Binder design against an Acetobacteraceae DUF4258 domain-containing protein

Target sequence: MPLIFKPHAREAMERRSIEPEWVTDTVLHPEWTEVDPIHPERTRSYRAIPELGGRILRVVHWPEGSDIVVLTVFPDRDAEKRRARS

Starting minibinder: SLKKSRYTEAEIHAELSRIYDDFLRERDRLEAAGDAATSADYERAHNKFIDELLRFYEEVEKAQAAQ

Co-folded model of the target and the binder:
Amino acid sequence: MPLIFKPHAREAMERRSIEPEWVTDTVLHPEWTEVDPIHPERTRSYRAIPELGGRILRVVHWPEGSDIVVLTVFPDRDAEKRRARS
Amino acid sequence: SLKKSRYTEAEIHAELSRIYDDFLRERDRLEAAGDAATSADYERAHNKFIDELLRFYEEVEKAQAAQ
């Protein structure tokens, strides 16, 4: 399944030195996911990235046909706190 | 057309950067607030950011299609 990065996602990756492989791993092998209850077609996938010091990466994506469209990506410090509680 | 011809790559990058910078500033404020910031605060910032991105992409698509 190819990932299609929106222009913003590519810019965010460059600015934060996020490798495409980390995003791919987060989308395809998330440690957990959340669905936006208002927009259930959007998925938030989360994965700890060792190269980022263990920070959790959040990737916002949705399917379009056989592709996965990635809208944005960023490290999410609050997600680590929420995961530790569960 | 009168005023939206099309967006250059530079204009697209600038607007996407501005939207992202606004979001990162808000996230930084929420993180600095620690436990005072609620999950609802983070959700509100996230949804505003996503909505702004999607509205802008829609504007760009409309402008390019009108060409």

All structures here are computed, and the effect of each replacement is inferred from them rather than measured.

1. Does p.Asp21Trp + p.Phe23Trp + p.Leu53His + p.Leu54Lys in the starting binder, the first template, leave binding intact? Result: No, predicted binding is impaired. The original residues form a salt bridge to target Arg15 and pack against target Phe74, His8 and Leu71. The variant has no reliable placement, and no single replacement can be blamed.

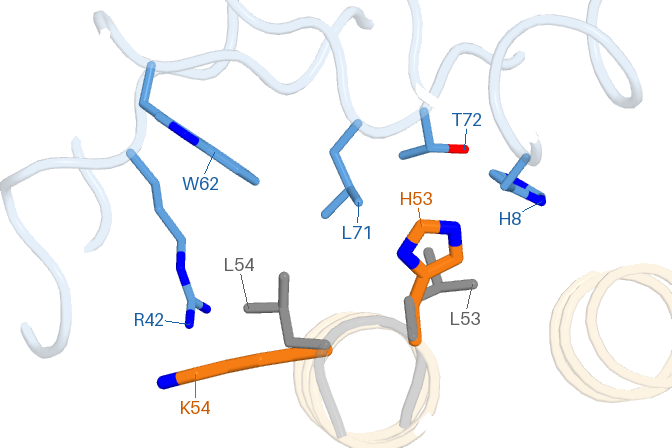
p.Leu53His + p.Leu54Lys overlaid on the template near target His8 and Leu71, with old side chains gray, new ones orange and target residues blue. Throughout, dashed lines are the polar contacts of just the one model drawn; the description keeps to bonds found in a majority of the models.

2. Does p.Glu31Leu + p.His46Asp + p.Phe49Leu + p.Leu54Glu favour binding or disfavour it? Result: It is predicted to disfavour it. Binder His46 originally hydrogen-bonds to target Arg44 and Arg58, while binder Phe49 rests against target His8 and Thr72. Removing both rings may cost packing, though the new geometry is uncertain.

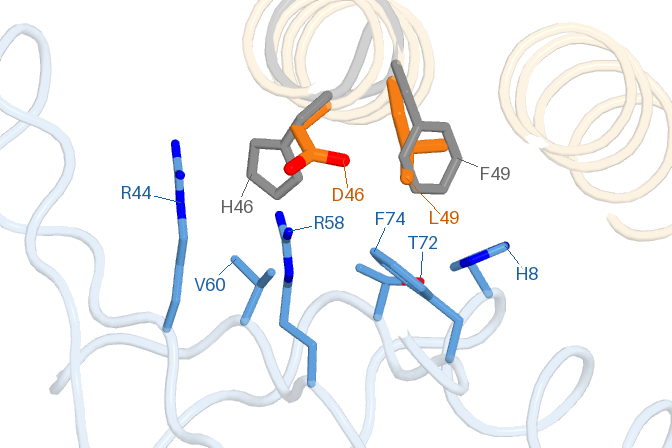
p.His46Asp + p.Phe49Leu overlaid on the template near target Arg44, Arg58 and Thr72.

3. Is p.Tyr20Gln + p.Phe49Ser + p.Leu54Trp + p.Tyr57Ser bad news for binding? Result: Yes, modelled binding suffers. Three binder rings around target His8 give way to smaller polar groups, which may explain why no convincing complex emerges.

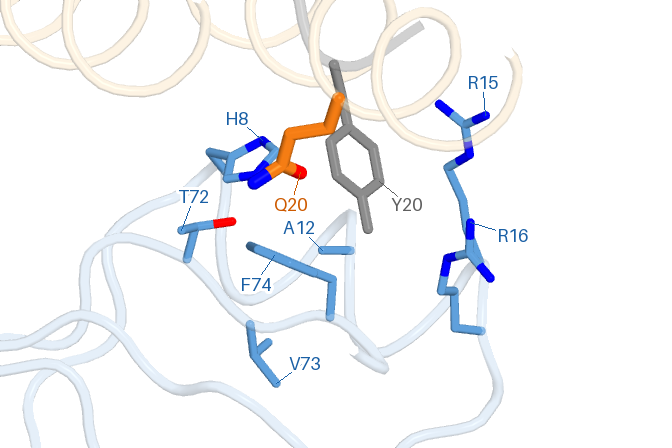
p.Tyr20Gln overlaid on the template near target His8, Ala12 and Arg15.

4. Does p.Glu43Trp outperform the template at binding? Result: No, it is expected to underperform. Glu43, on the binder's second helix, forms a salt bridge with target Arg44. Bulky, neutral tryptophan cannot supply that charge, a plausible reason the variant finds no dependable fit.

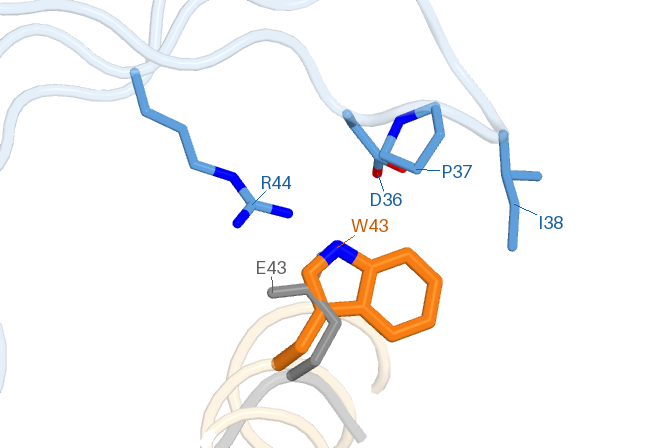
p.Glu43Trp overlaid on the template near target Pro37 and Arg44.

5. Does p.Arg27Ile preserve binding? Result: No, computed binding weakens. Arg27, on the binder's first helix, lies against target Phe74. Shorter, branched isoleucine may lack the reach, but its placement is unresolved.

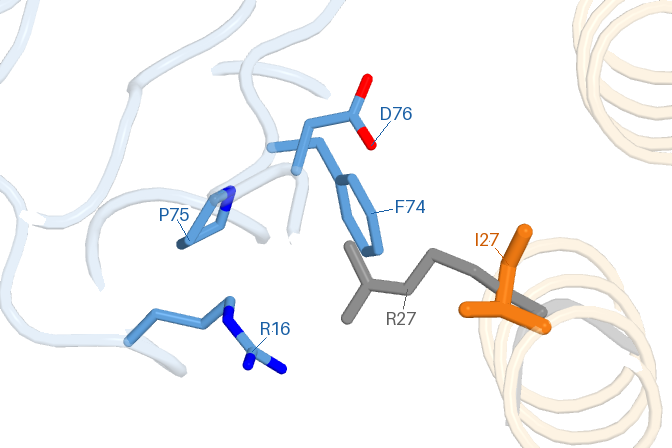
p.Arg27Ile with target Phe74 and Asp76.

6. Does p.His13Asp + p.Arg27Gln + p.His46Tyr + p.Tyr57Met help binding or hinder it? Result: It hinders predicted binding. Methionine cannot reproduce the hydrogen bond from binder Tyr57 to the backbone of target His8. Contacts with target Phe74, Arg44 and Arg58 are also at stake, and no trustworthy complex shows which matter.

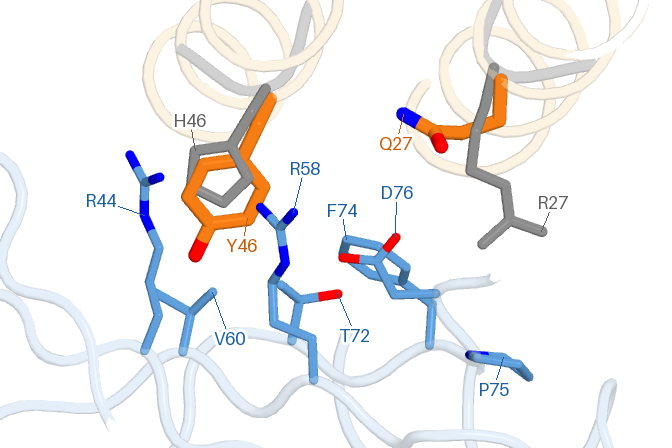
p.His46Tyr + p.Arg27Gln overlaid on the template near target Arg44, Arg58 and Phe74.

7. Does p.His13Asp + p.Tyr20Phe + p.Arg27Met + p.Gln64Asn spell trouble for binding? Result: Yes, binding is expected to suffer. Binder His13 and Gln64 have little or no target contact, so Tyr20, beside target Arg15, and Arg27, beside target Phe74, seem likelier sites of damage. The new arrangement is too uncertain to confirm this.

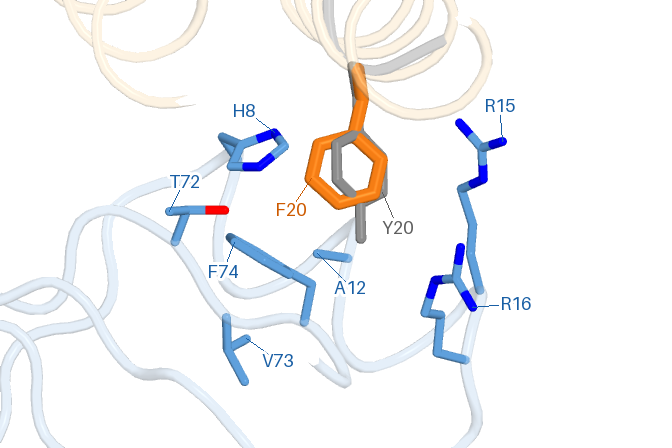
p.Tyr20Phe overlaid on the template near target His8, Arg15 and Arg16.

8. Does p.Phe49Tyr bind better than the template? Result: Yes, it is predicted to, and it becomes the template. The ring on the second helix keeps its packing against target His8 and Thr72, and the added hydroxyl hydrogen-bonds to both. Tyrosine apparently satisfies these polar neighbours without sacrificing the fit.

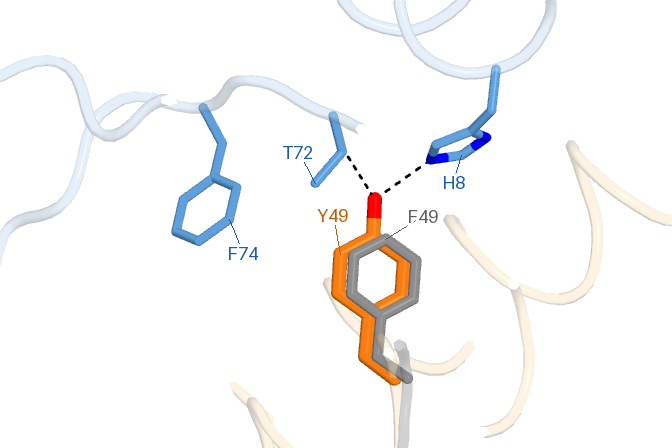
p.Phe49Tyr with target His8, Thr72 and Phe74.

9. Does p.His46Phe leave binding intact? Result: Yes, predicted binding improves, and the replacement is kept. Phenylalanine gives up the hydrogen bonds to target Arg44 and Arg58 but still lies against both and reaches target Val60. Binder Glu43 also gains salt bridges to target Arg58 and Arg82. Together these gains seem to outweigh histidine's lost bonds.

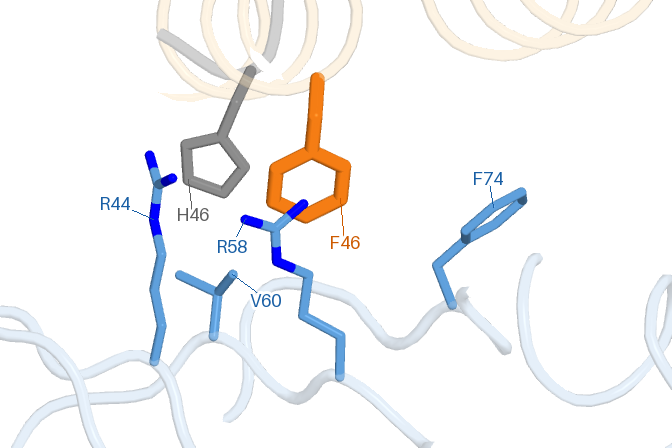
p.His46Phe with target Arg44, Arg58 and Val60.

10. Does p.Tyr20Trp + p.Phe23Met + p.Arg27Phe + p.Phe46Glu favour binding or disfavour it? Result: It strongly disfavours modelled binding. The binder loses the ring against target Val60 and the charge now paired with target Asp76. Either could contribute, as could the other replacements, since no credible fit remains.

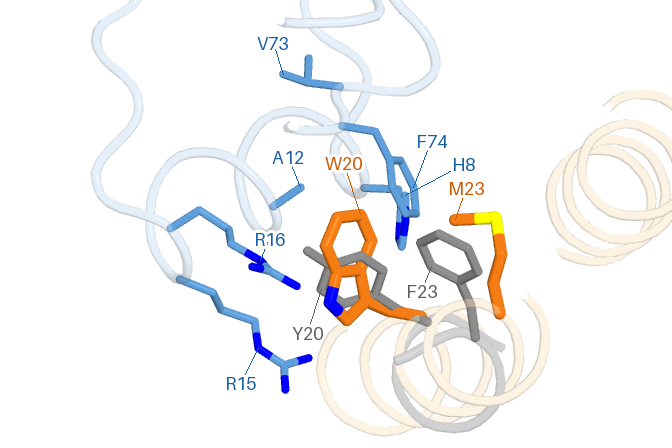
p.Tyr20Trp + p.Phe23Met with target His8, Arg15 and Phe74.

11. Is p.Arg27Asp + p.Ser39Asp + p.Phe46Tyr + p.Leu54Asp bad news for binding? Result: No, predicted binding rises, and all four replacements enter the template. Binder Tyr46 retains the ring's packing, extends it to target Phe74 and hydrogen-bonds to target Asp36. Binder Asp54 trades leucine's packing for a salt bridge to target Arg42. Binder Asp39 pairs with target Arg85 despite the nearby negative charge of target Asp78, while binder Asp27 only grazes target Arg77. Acids plausibly suit this arginine-rich surface, but no replacement earns individual credit. Tyr46 also appears in variant 6, so a group's failure need not condemn each member.

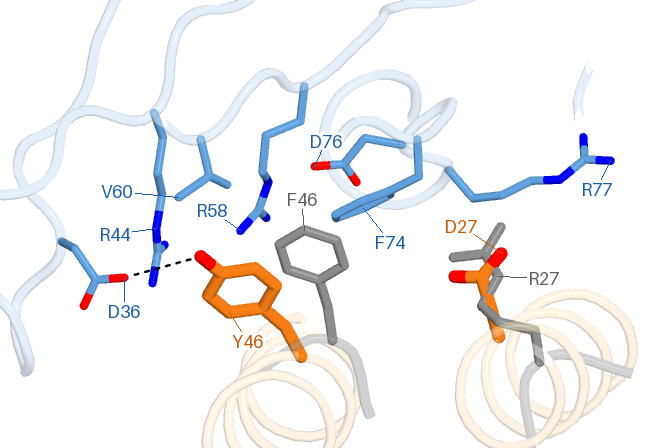
p.Phe46Tyr + p.Arg27Asp with target Asp36, Arg44, Phe74 and Arg77.

12. Does p.Asp39Ser + p.Glu43Gln + p.Tyr49Asp + p.Asp54Leu outperform the template? Result: No, its computed binding falls far short. The charges paired with target Arg85, Arg44 and Arg42 disappear, along with the ring against target His8 and Thr72. These losses may together explain the lack of a settled position.

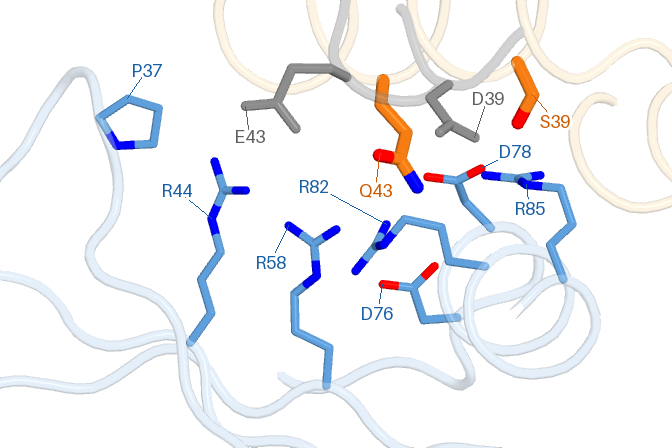
p.Glu43Gln + p.Asp39Ser overlaid on the template near target Arg44, Arg82 and Arg85.

13. Does p.Leu53Tyr preserve binding? Result: No, predicted binding is greatly impaired. Like leucine, tyrosine contacts target His8 and Leu71, but binder Tyr57, a helical turn away, loses its packing and hydrogen bond with target His8. The larger ring may crowd its neighbour.

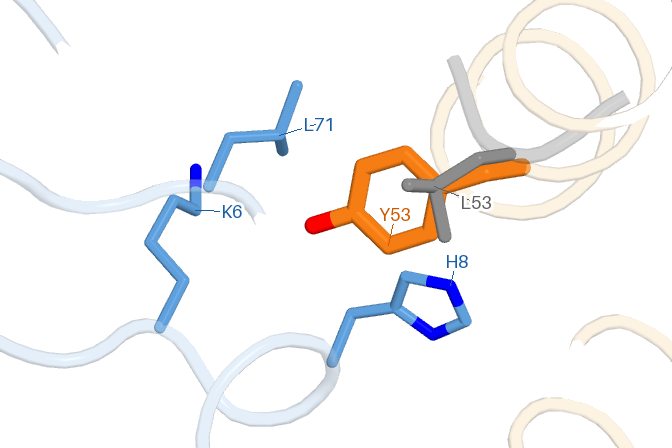
p.Leu53Tyr with target Lys6, His8 and Leu71.

14. Does p.Ala14Arg help binding or hinder it? Result: Neither, the prediction suggests, and the template keeps alanine. Neither side chain makes steady target contact from this first-helix position, consistent with the neutral outcome.

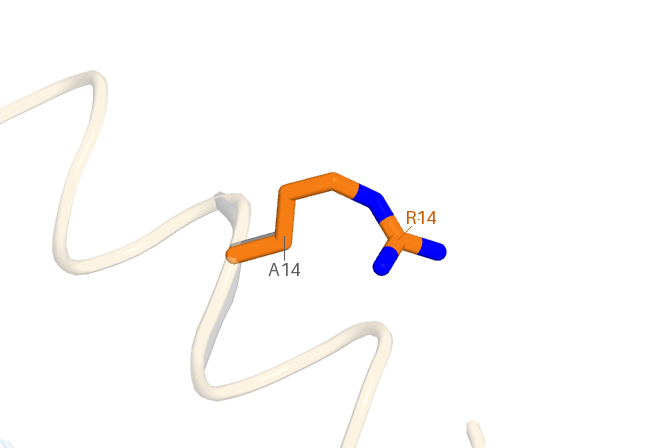
p.Ala14Arg, with no target residue close enough to draw.

15. Does p.Tyr20Phe + p.Phe23Asp + p.Tyr46Arg + p.Tyr49Leu spell trouble for binding? Result: Yes, modelled binding suffers badly. The template's tyrosines hydrogen-bond to the target's Val73 backbone, Asp36, His8 and Thr72. Losing those hydroxyls, putting an acid beside target Phe74 and adding arginine among target arginines could all hurt, though the new contacts are unknown.

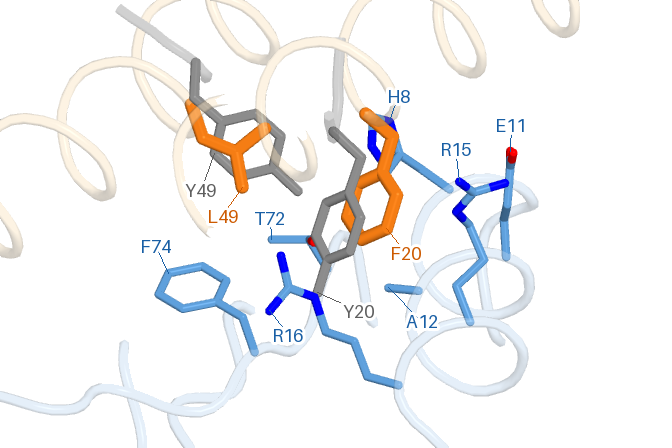
p.Tyr20Phe + p.Tyr49Leu with target His8, Arg15 and Thr72.

16. Does p.Ile50Gly bind better than the template? Result: No, it is predicted to bind far worse. Binder Ile50 only brushes target His39, Arg42, Leu71 and Thr72, so contacts do not explain the loss of a reliable complex. Flexible glycine may destabilise the second helix.

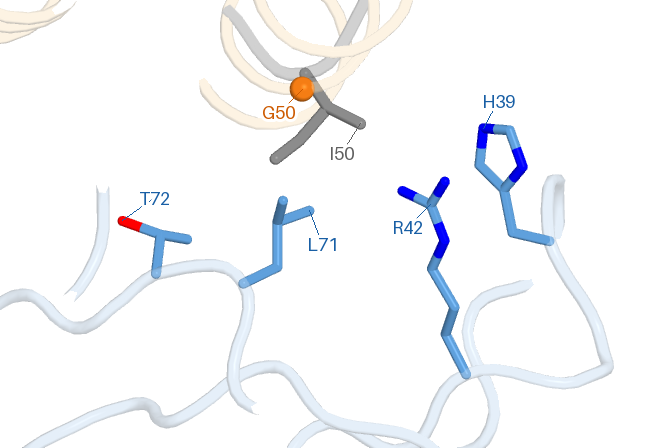
p.Ile50Gly overlaid on the template near target His39, Arg42 and Leu71.

17. Does p.His13Arg + p.Phe23Leu + p.Tyr46Gln + p.Asp54Glu leave binding intact? Result: No, expected binding drops sharply. Two binder rings touching target Phe74 are removed, and glutamate, though still acidic, may be too long to pair well with target Arg42. The variant cannot be placed securely, and the causes remain entangled.

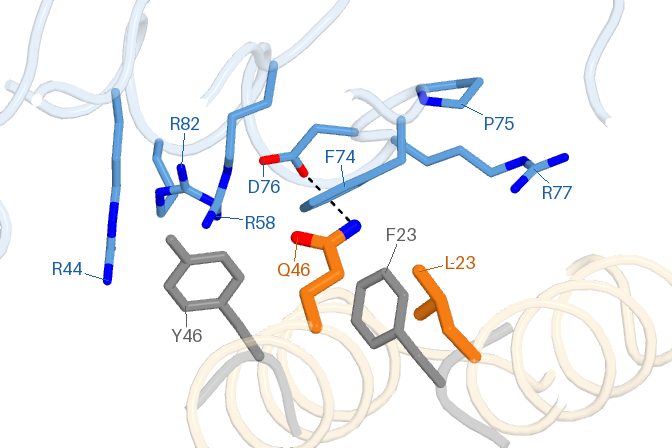
p.Tyr46Gln + p.Phe23Leu with target Arg44, Arg58 and Phe74.

18. Does p.Asp54His favour binding or disfavour it? Result: It heavily disfavours predicted binding. Histidine touches and hydrogen-bonds to target Arg42, but the salt bridge is gone. The first helix also loses contacts with target Glu11, Arg16 and Val73, although the second gains others. Negative charge appears to matter here more than a hydrogen bond alone.

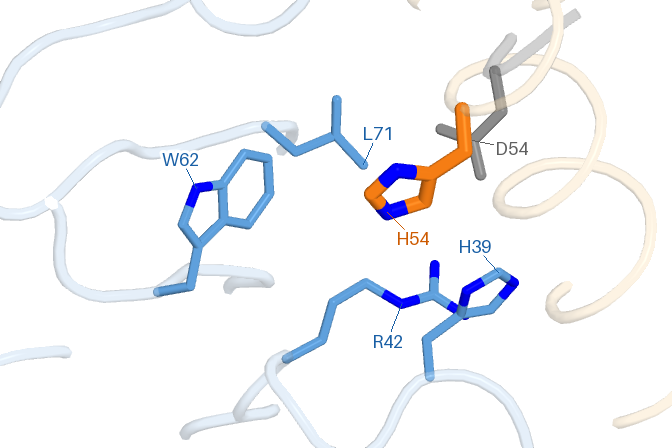
p.Asp54His with target Arg42, Trp62 and Leu71.

19. Is p.Leu2Asn + p.Leu53Ile + p.Tyr57Asp + p.Gln64Asn bad news for binding? Result: No, computed binding rises, and all four are kept. Binder Ile53 holds leucine's contacts with target His8 and Leu71 and adds target Thr72. Binder Asp57 exchanges aromatic packing for a salt bridge to target Lys6 and hydrogen-bonds to target His8. Binder positions 2 and 64 make no lasting contact, so the interface pair is the likelier cause, though neither is tested alone.

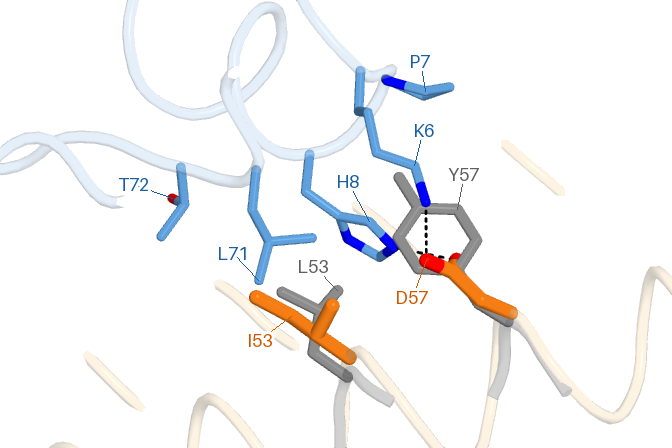
p.Tyr57Asp + p.Leu53Ile with target Lys6, His8, Leu71 and Thr72.

Variant 19 is the best overall, predicted to bind far better than the start: SNKKSRYTEAEIHAELSRIYDDFLREDDRLEAAGDAATDADYERAYNKYIDEIDRFDEEVEKANAAQ

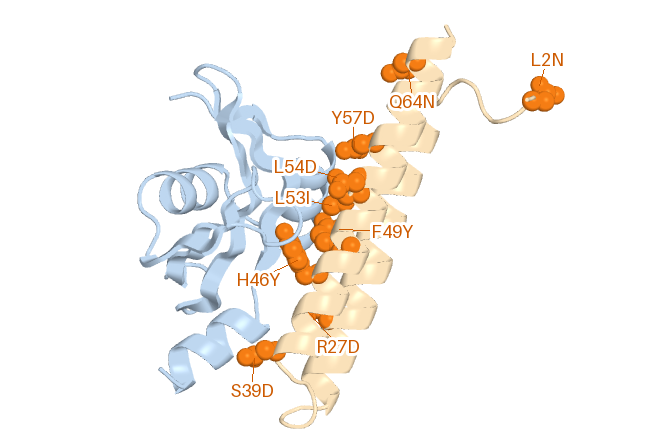
The final complex, with target pale blue, binder pale orange and side chains differing from the start as orange spheres.

The predictions favour an aromatic centre bordered by acids. On the binder, Tyr49 and Tyr46 combine packing with hydrogen bonds to target Thr72 and Asp36, respectively. Binder Tyr20 and Phe23 cover target Arg15, Arg16 and Phe74, while an aliphatic side chain at 53 fits against target His8 and Leu71.

Around them, binder Asp21, Asp39, Glu43, Asp54 and Asp57 pair with target Arg15, Arg85, Arg44, Arg42 and Lys6, respectively, and binder Asp27 and Glu31 share target Arg77. Single replacements give the clearest support for tyrosine at 49, a six-membered aromatic ring at 46 and acids at 43 and 54. The predictions argue against removing those acids, stripping several central rings at once, or placing isoleucine at 27, glycine at 50 or tyrosine at 53.